User: How does this antibody Fv sit on its target, an anti-sigma factor antagonist from Nonomuraea?

Target: MAVHGALDLNTSPHLEHELAKVCRQQNPPLVIMDLSGVEFCDSSGLSSLVRVWRQIDHDGGALVLIGLHGTCERLLRRTGLLERIFPAHPTLAQAQDALTRAQR

Starting design: VH: QVQLQESGPGLVKPSETLSLTCTVSGSSLSRDAFHWVRQPPGKGLEGLGVIRASGNTKYNSALMSRVTISKDNSKSQVSLKMSSLTAADTAVYYCARESYPDYETVWGQGTTVTVSS VL: DIQMTQSPSSLSASLGDRVTISCSASQGIIGFLNWYQQKPDGTVKLLIYYADNLASGVPSRFSGSGSGTDYTLTISSLQPEDIATYYCQQSLLQPYTFGGGTKLEIK

Predicted complex (target, then binder):
């Protein structure tokens, strides 16, 4: 799943809606979120990401990130989310491997 | 309506293990998360830990060596065990349900535990 | 665990006053902040979730604000039934942690 532009208050409802659709289509939901197109990220956008993760985790799934950079990466590190909630990987292949391990 | 009722021994001796039970109605243990929170006399609220819908637990890092939270879905019960009690563990103990998907909380009325010789 | 610091620890105010209570987190919690009311009888009730959302059945005189590490609960016009102790709680990382509480009394 690719995200472009901003991850903020204005774009958060769309992200949450799209992820809810993915969660209904997969059981358990296994999601790779590509943030390489995300140029701006604030606390509202991160809050949406946490709510999405909570839904995926509740359903027994996994959420991993790729393409993390810039302000979004710095904010995720300062909040401890990369260490506690959102494993991030440099490549799609590594993210797919991580999801396979989470299923085992 | 969701109702939570804590129950336990009331008085416990030092060094013993505390066992508390939270009986749940109007909520699903396989859907919602359940927290234990305590309050020593005249002091604030202190979270002890949570059991998630999946059965996974997370504990307060200061207490994790002494605390175990478990549940029995068939009995609609959430349990707290706390070992190696001291007088500092004297408190009112609450259970609280965190709903999925809304994450709203409902609290029980609490049960008083006194740790004394 | 994320440490929560709450101020003041106690507060006296008159009926009709605007009351403000502050809460600070040891790290950014990106709006995952709840406020609870504990009545003198021990009853605990959720007031505010996610920093600024009013819980079901809570009067509109209660409001929350803040971001990052710093959050505020406001009672716009103090009523007699608002005598209670108020707690903030971070809800970002389990196990959730509470502030030390603010005991509110009427002058």
């Amino acid at each position: 799943m690719a995200v472009h532009g901003a991850l903020d208050l204005n774009t958060s409802p769309h992200l949450e809606h799209e992820l809810a659709k993915v969660c209904r289509q997969q059981n358990p939901p296994l999601v790779i979120m590509d943030l390489s197109g995300v140029e701006f990220c604030d606390s509202s956008g991160l809050s949406s990401l946490v709510r999405v993760w909570r839904q995926i985790d509740h359903d027994g799934g996994a959420l991993v990130l790729i393409g993390l950079h810039g302000t979004c990466e710095r904010l995720l590190r300062r909040t401890g989310l990369l260490e506690r909630i959102f494993p991030a990987h440099p490549t799609l292949a590594q993210a797919q491997d991580a999801l396979t391990r989470a299923q085992r | 309506q969701v109702q939570l009722q804590e129950s336990g021994p009331g008085l416990v001796k030092p060094s013993e293990t505390l066992s508390l039970t939270c009986t749940v109605s109007g909520s699903s243990l396989s859907r919602d998360a359940f927290h234990w929170v305590r309050q020593p006399p005249g002091k604030g609220l202190e979270g002890l830990g949570v059991i998630r819908a999946s059965g996974n637990t997370k504990y307060n890092s200061a207490l994790m060596s002494r605390v175990t939270i478990s549940k029995d879905n068939s009995k609609s019960q959430v349990s707290l065990k706390m070992s190696s009690l001291t007088a500092a563990d004297t408190a009112v103990y609450y259970c609280a349900r965190e709903s999925y998907p809304d994450y709203e909380t409902v609290w029980g009325q609490g049960t008083t535990v006194t740790v004394s010789s | 665990d994320i440490q929560m610091t709450q101020s003041p620890s106690s507060l006296s105010a008159s009926l009709g006053d605007r009351v403000t209570i502050s809460c600070s987190a040891s790290q950014g919690i990106i709006g995952f902040l709840n406020w609870y009311q504990q009545k003198p009888d021990g009853t605990v009730k959720l007031l505010i979730y996610y920093a600024d959302n009013l819980a079901s059945g809570v009067p509109s005189r209660f409001s929350g604000s803040g971001s990052g590490t710093d959050y505020t609960l406001t009672i716009s016009s103090l009523q007699p039934e608002d005598i209670a102790t108020y707690y903030c709680q971070q809800s970002l990382l389990q196990p959730y942690t509470f502030g030390g509480g603010t005991k509110l009394e009427i002058k």

Expert: All structures and outcomes here are computed predictions, untested by experiment. Binder residues carry HC or LC, for heavy or light chain, and numbering is sequential along each chain.

The Fv sits on a largely helical surface. LC I30, F32, Y50 and L92 gather around target L46, S47, V50, R51 and L81, while LC Q27 and L93 reach target T79, R84 and I85. Both chains meet target R54, and HC R31, A53 and Y100 surround target H58.

User: The first step changes HC R to Y at position 31 and HC A to S at position 53. Both old residues touch target H58, the arginine through a backbone hydrogen bond. Will the variant bind worse?

Expert: Yes, it is predicted to bind worse, so the starting design remains the reference, the best so far. No reliable pose emerges to show which substitution is responsible.

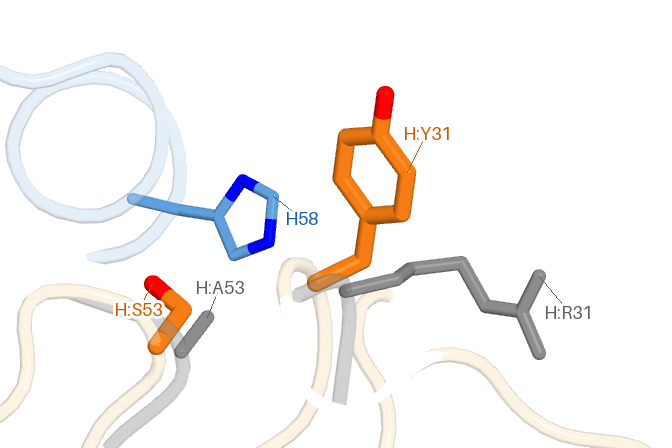
HC R31Y and A53S near target H58, overlaid on the reference pose, with old side chains gray, new ones orange and target residues blue. The close-ups each come from a single predicted structure, whose polar contacts are dashed; the discussion ignores those that don't recur across predictions.

User: Take HC Y to R at position 103, LC F to H at position 32 and LC L to E at position 92. The tyrosine touches target R54, the phenylalanine target S47, V50, R51 and R54, and the leucine target V50 and L81. How does the interaction change?

Expert: The predicted interaction is greatly diminished, with no dependable pose. Plausibly, arginine is repelled by target R54 and glutamate is costly to bury against hydrophobic residues.

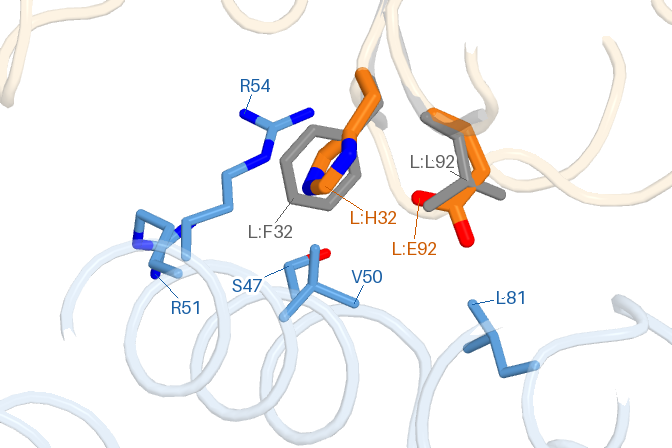
LC F32H and L92E overlaid on the reference pose, with target S47, V50, R51, R54 and L81.

User: Consider HC Y to D at position 103, LC F to L at position 32 and LC S to Y at position 91. All three old residues contact target R54. Better, worse or the same?

Expert: Worse, as modelled. The placement is uncertain, but losing the broad ring of LC F32 may outweigh any attraction between aspartate and target R54.

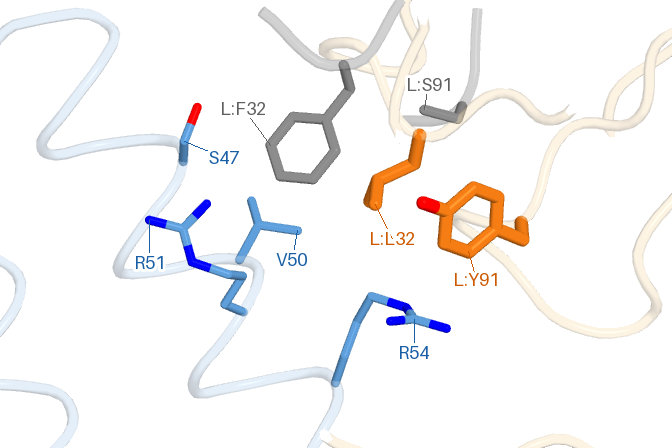
LC F32L and S91Y with target S47, V50, R51 and R54.

User: Next come HC Y to K at position 103, LC L to I at position 93 and LC Y to Q at position 96. The leucine lies against target R84 and I85, and both tyrosines meet target R54, LC Y96 only faintly. Is binding going to be worse?

Expert: Yes, predicted binding is far worse. No trustworthy pose explains it, though lysine near target R54 could bring like charges together.

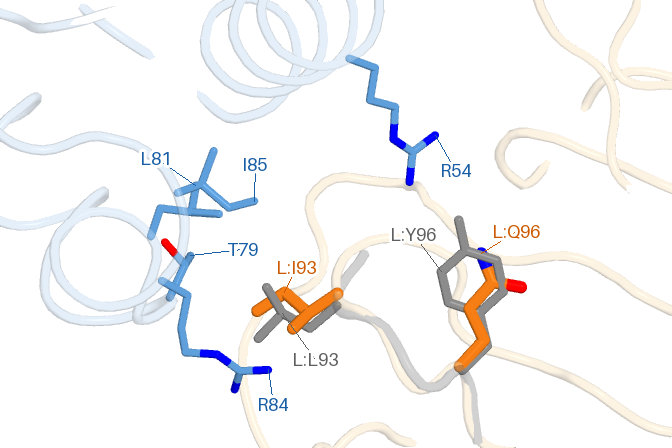
LC L93I and Y96Q overlaid on the reference pose, with target R54, R84 and I85.

User: State the effect of HC Y to N at position 103 with LC I to H at position 30. The tyrosine rests on target R54; the isoleucine touches target L46 and hydrogen-bonds through its backbone to target S47.

Expert: Predicted binding is about unaltered. The pose shifts: HC N103 hydrogen-bonds to target R54, LC H30 meets target V50, HC Y100 gains target Q55, and LC L93 gains target W53. However, LC F32 leaves target S47 and V50, and HC R31 loses its bond to target H58. Gains and losses may cancel, and the reference stays.

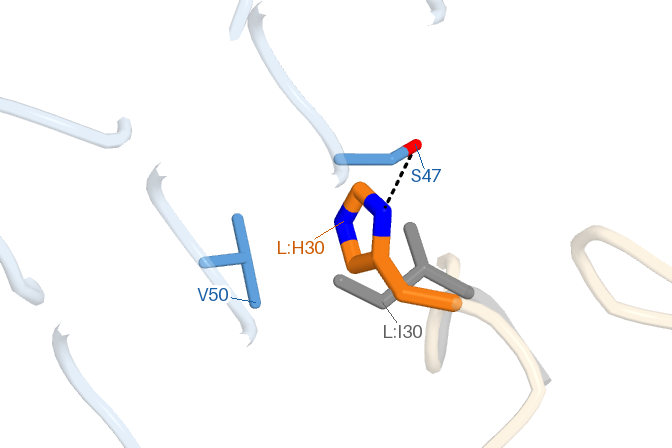
LC I30H with target S47 and V50, the old binder overlaid on the new pose.

User: How do LC Q to T at position 27 and LC S to Y at position 91 compare with the reference? The glutamine hydrogen-bonds to the backbone of target T79, and the serine's backbone to target R54.

Expert: About the same, by prediction. LC T27 only grazes target R78 and T79, while LC Y91 keeps the backbone bond and adds packing against target R54, perhaps compensating. A backbone bond can survive a change of side chain.

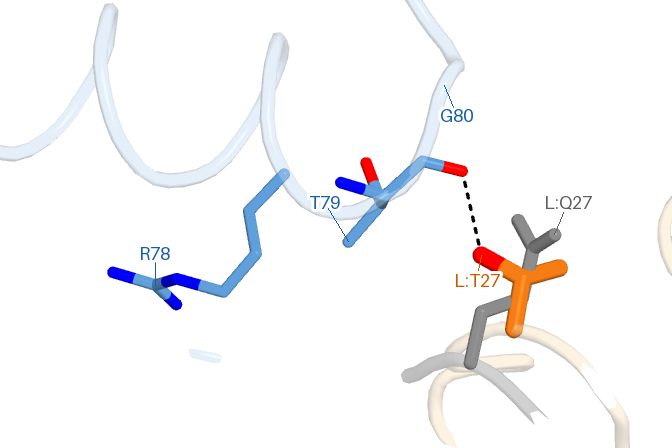
LC Q27T with target R78, T79 and G80.

User: Try LC Q to L at position 27 and LC Y to R at position 96, replacing the partner of target T79 and a marginal neighbor of target R54. Does this bind worse?

Expert: Yes, weaker binding is expected. The pose is unresolved, but leucine cannot form a side-chain hydrogen bond, and arginine may repel target R54.

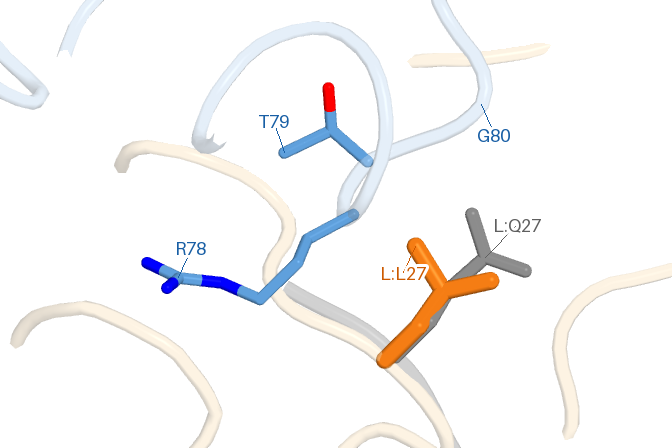
LC Q27L overlaid on the reference pose, with target R78, T79 and G80.

User: What happens with HC R to Y at position 31 and LC L to Q at position 93? The arginine's backbone bonds to target H58, and the leucine covers target R84 and I85.

Expert: The computed interaction is sharply diminished, with no convincing pose. Polar glutamine may suit target I85 poorly, although the HC substitution also appears in the unfavorable first step.

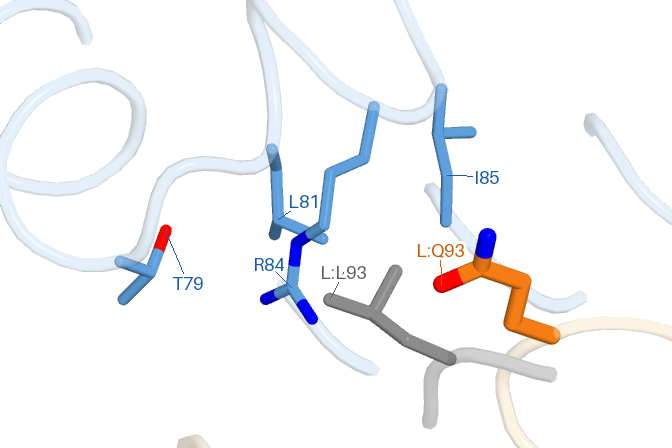
LC L93Q with target T79, L81, R84 and I85.

User: Now take HC Y to K at position 103, LC F to L at position 32 and LC Q to L at position 94. Both rings touch target R54, while the glutamine has no consistent contact. Better, worse or the same?

Expert: Far worse, in the prediction. The geometry is uncertain, but this step repeats two suspects: positive charge near target R54 and loss of the LC F32 ring.

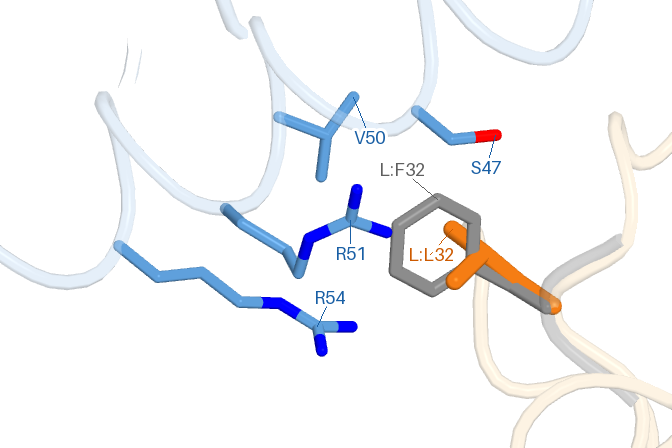
LC F32L overlaid on the reference pose, with target S47, V50, R51 and R54.

User: Will LC F to N at position 32 with LC L to W at position 92 bind worse? The old residues share target V50, and the leucine also reaches target L81.

Expert: Yes, it is modelled as much worse, without a settled pose. Asparagine may cover too little of the helix, or tryptophan may be too bulky.

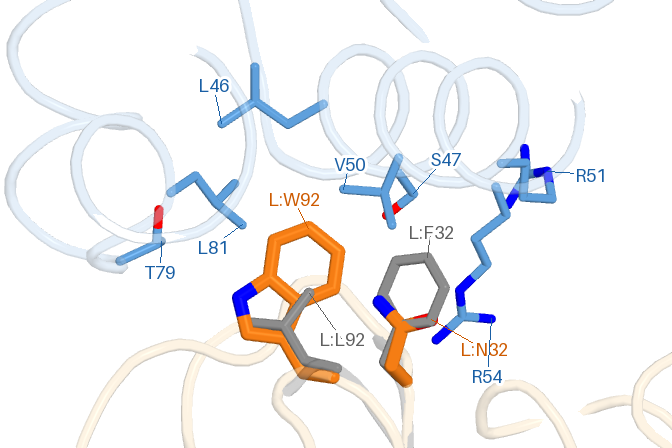
LC F32N and L92W overlaid on the reference pose, with target S47, V50, R51, R54 and L81.

User: State how HC R to K at position 52 and LC I to V at position 30 alter the interaction. The arginine just brushes target D57, and the isoleucine contacts target L46 and S47.

Expert: The predicted interaction is enhanced, and this variant becomes the reference. HC K52 lies against target D57 and forms a salt bridge with it. LC V30 fits against target L46 and S47, and LC L92 gains target I85. The charge pair and a snugger hydrophobic fit may both contribute.

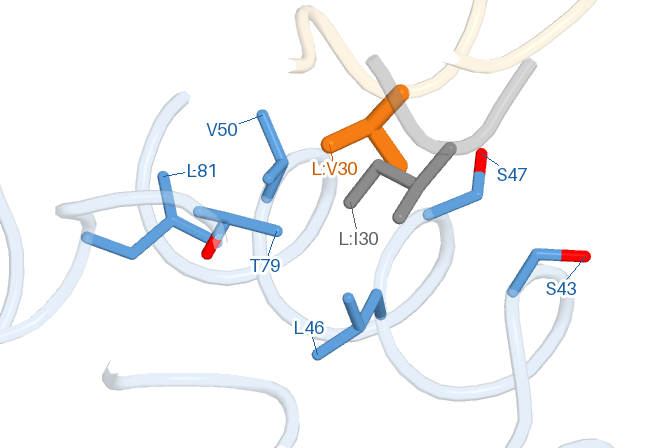
LC I30V with target L46, S47, V50 and L81.

User: Is LC L to M at position 92 better, worse or the same? The leucine now touches target V50, L81 and I85.

Expert: About the same in predicted binding, so leucine stays. Methionine retains only target L81, and the contacts do not explain why that costs so little.

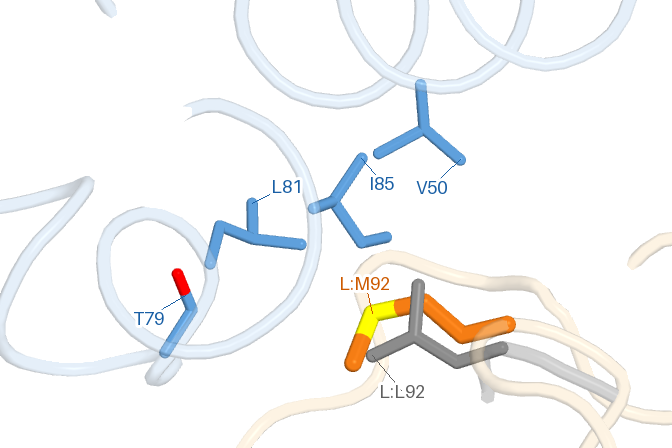
LC L92M with target V50, L81 and I85.

User: This step has HC D to S at position 102, HC Y to G at position 103 and LC Q to W at position 27. The aspartate has no stable contact, the tyrosine touches target R54, and the glutamine now hydrogen-bonds to target R84. Is binding worse?

Expert: No, it is predicted to be better, and all three substitutions carry forward. LC W27 lies against target G80 and R84, while neither new HC residue holds a contact. A broad indole ring suits arginine's flat charged group, and glycine may free the HC loop, but their effects cannot be separated.

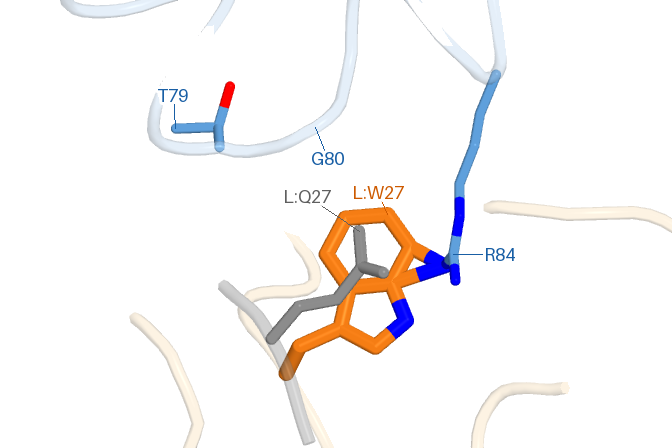
LC Q27W with target T79, G80 and R84.

User: What does LC Y to W at position 50 do? The tyrosine currently rests against target R51.

Expert: It enhances the modelled interaction and joins the reference. Tryptophan spans target R51 and R54. Target R54 also gains packing from HC Y100 and hydrogen bonds from the backbones of HC S99 and P101, while losing LC F32 and a bond to LC Y96. This lone substitution earns the credit, probably because the larger ring helps seat that arginine against the HC loop.

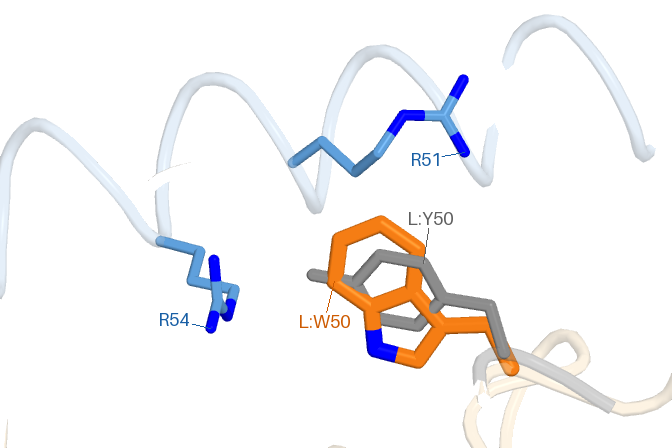
LC Y50W with target R51 and R54.

User: How does HC P to D at position 101 with LC W to Q at position 27 compare? The proline's backbone bonds to target R54, and the tryptophan leans on target R84.

Expert: Far worse, as computed. LC Q27 hydrogen-bonds to target R84, but HC D101 makes no lasting contact. HC S99 loses its bond to target R54, and HC R31 and A53 leave target H58, though HC Y100 gains target D59. Proline's rigidity may shape the loop, and the lost ring may matter too.

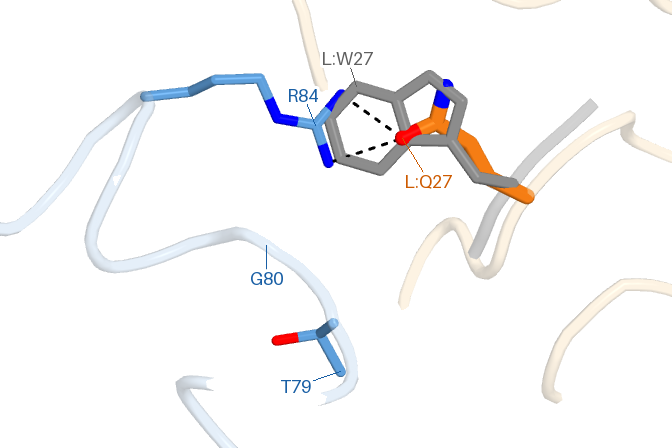
LC W27Q with target T79, G80 and R84.

User: Take HC K to Q at position 52 and LC L to F at position 92. The lysine forms a salt bridge with target D57 and touches target H58; the leucine covers target V50, L81 and I85. Will this bind worse?

Expert: No, about equally by prediction, so the reference holds. HC Q52 hydrogen-bonds to target D57 and still touches target H58, and LC F92 keeps the leucine's partners. LC L93 gains target W53, and HC K58 takes up a salt bridge with target D57, possibly replacing the lost one.

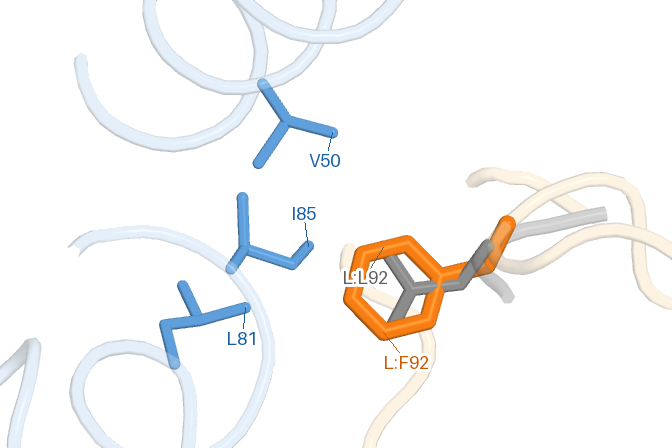
LC L92F with target V50, L81 and I85.

User: State the effect of HC A to P at position 53, LC W to Q at position 27 and LC W to Y at position 50. The alanine touches target H58, LC W27 target R84, and LC W50 target R51 and R54.

Expert: The predicted interaction is greatly diminished. HC P53 still meets target H58, but LC Q27 hardly reaches target R84 and LC Y50 keeps only target R51. Target R54 trades HC E98, S99 and Y100 for LC F32 and the backbones of LC S91 and L92, losing a salt bridge. Removing both tryptophans is a likely cause, though proline may contribute.

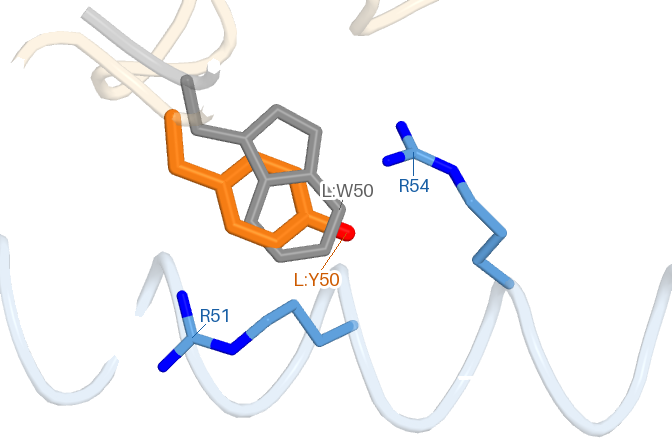
LC W50Y with target R51 and R54.

User: Is LC L to I at position 92 better, worse or the same? The leucine sits against target V50, L81 and I85.

Expert: Expected binding is about the same, and leucine is retained. Isoleucine loses target L81 but keeps target V50 and I85, apparently enough hydrophobic cover.

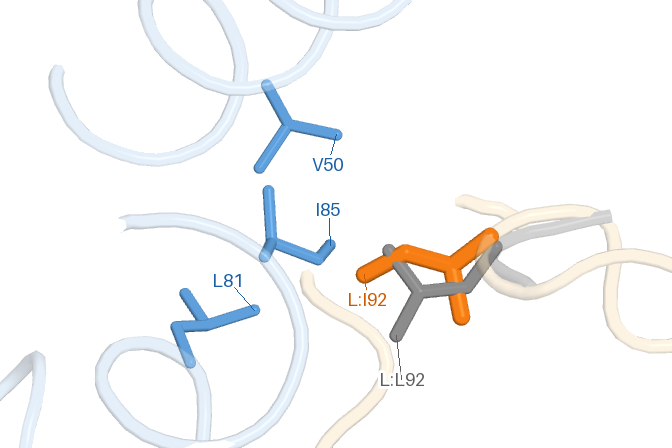
LC L92I with target V50, L81 and I85.

User: Which design is best overall, and what does this target want?

Expert: The best carries HC K52, S102 and G103 with LC W27, V30 and W50. It is predicted to bind far better than the start, with moderate confidence in its interface.

Final design: VH: QVQLQESGPGLVKPSETLSLTCTVSGSSLSRDAFHWVRQPPGKGLEGLGVIKASGNTKYNSALMSRVTISKDNSKSQVSLKMSSLTAADTAVYYCARESYPSGETVWGQGTTVTVSS VL: DIQMTQSPSSLSASLGDRVTISCSASWGIVGFLNWYQQKPDGTVKLLIYWADNLASGVPSRFSGSGSGTDYTLTISSLQPEDIATYYCQQSLLQPYTFGGGTKLEIK

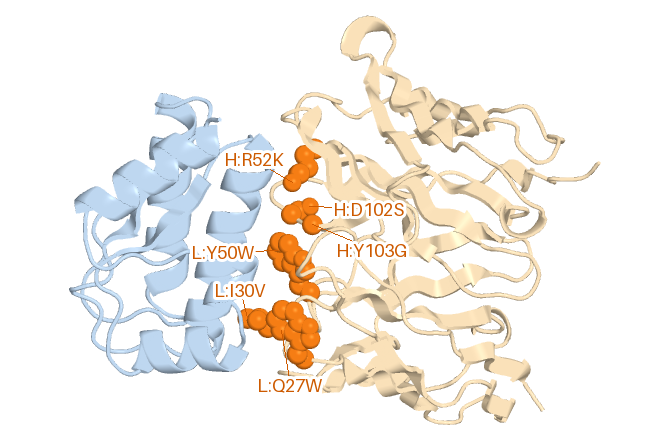
The final complex, with the target pale blue, the binder pale orange and side chains that differ from the start as orange spheres.

The predictions favor aromatic rings against the target's arginines: LC W50 on target R51 and R54 most clearly, and probably LC W27 on target R84 and LC F32 on target R51. In the best model, target R54 also takes a salt bridge from HC E98 and backbone bonds from HC S99 and P101, with no ring needed at HC position 103.

They also favor hydrophobic side chains at LC positions 30, 92 and 93 over target L46, V50, L81 and I85. LC position 92 accepts leucine, methionine, isoleucine or, in a paired substitution, phenylalanine. Target D57 appears to suit a nearby lysine, while HC R31, A53 and Y100 hold target H58.

The predictions argue against positive charge at HC position 103 or LC position 96, glutamate or tryptophan at LC position 92, and replacing LC F32, LC L93, HC R31 or HC P101, although each warning rests on combined substitutions.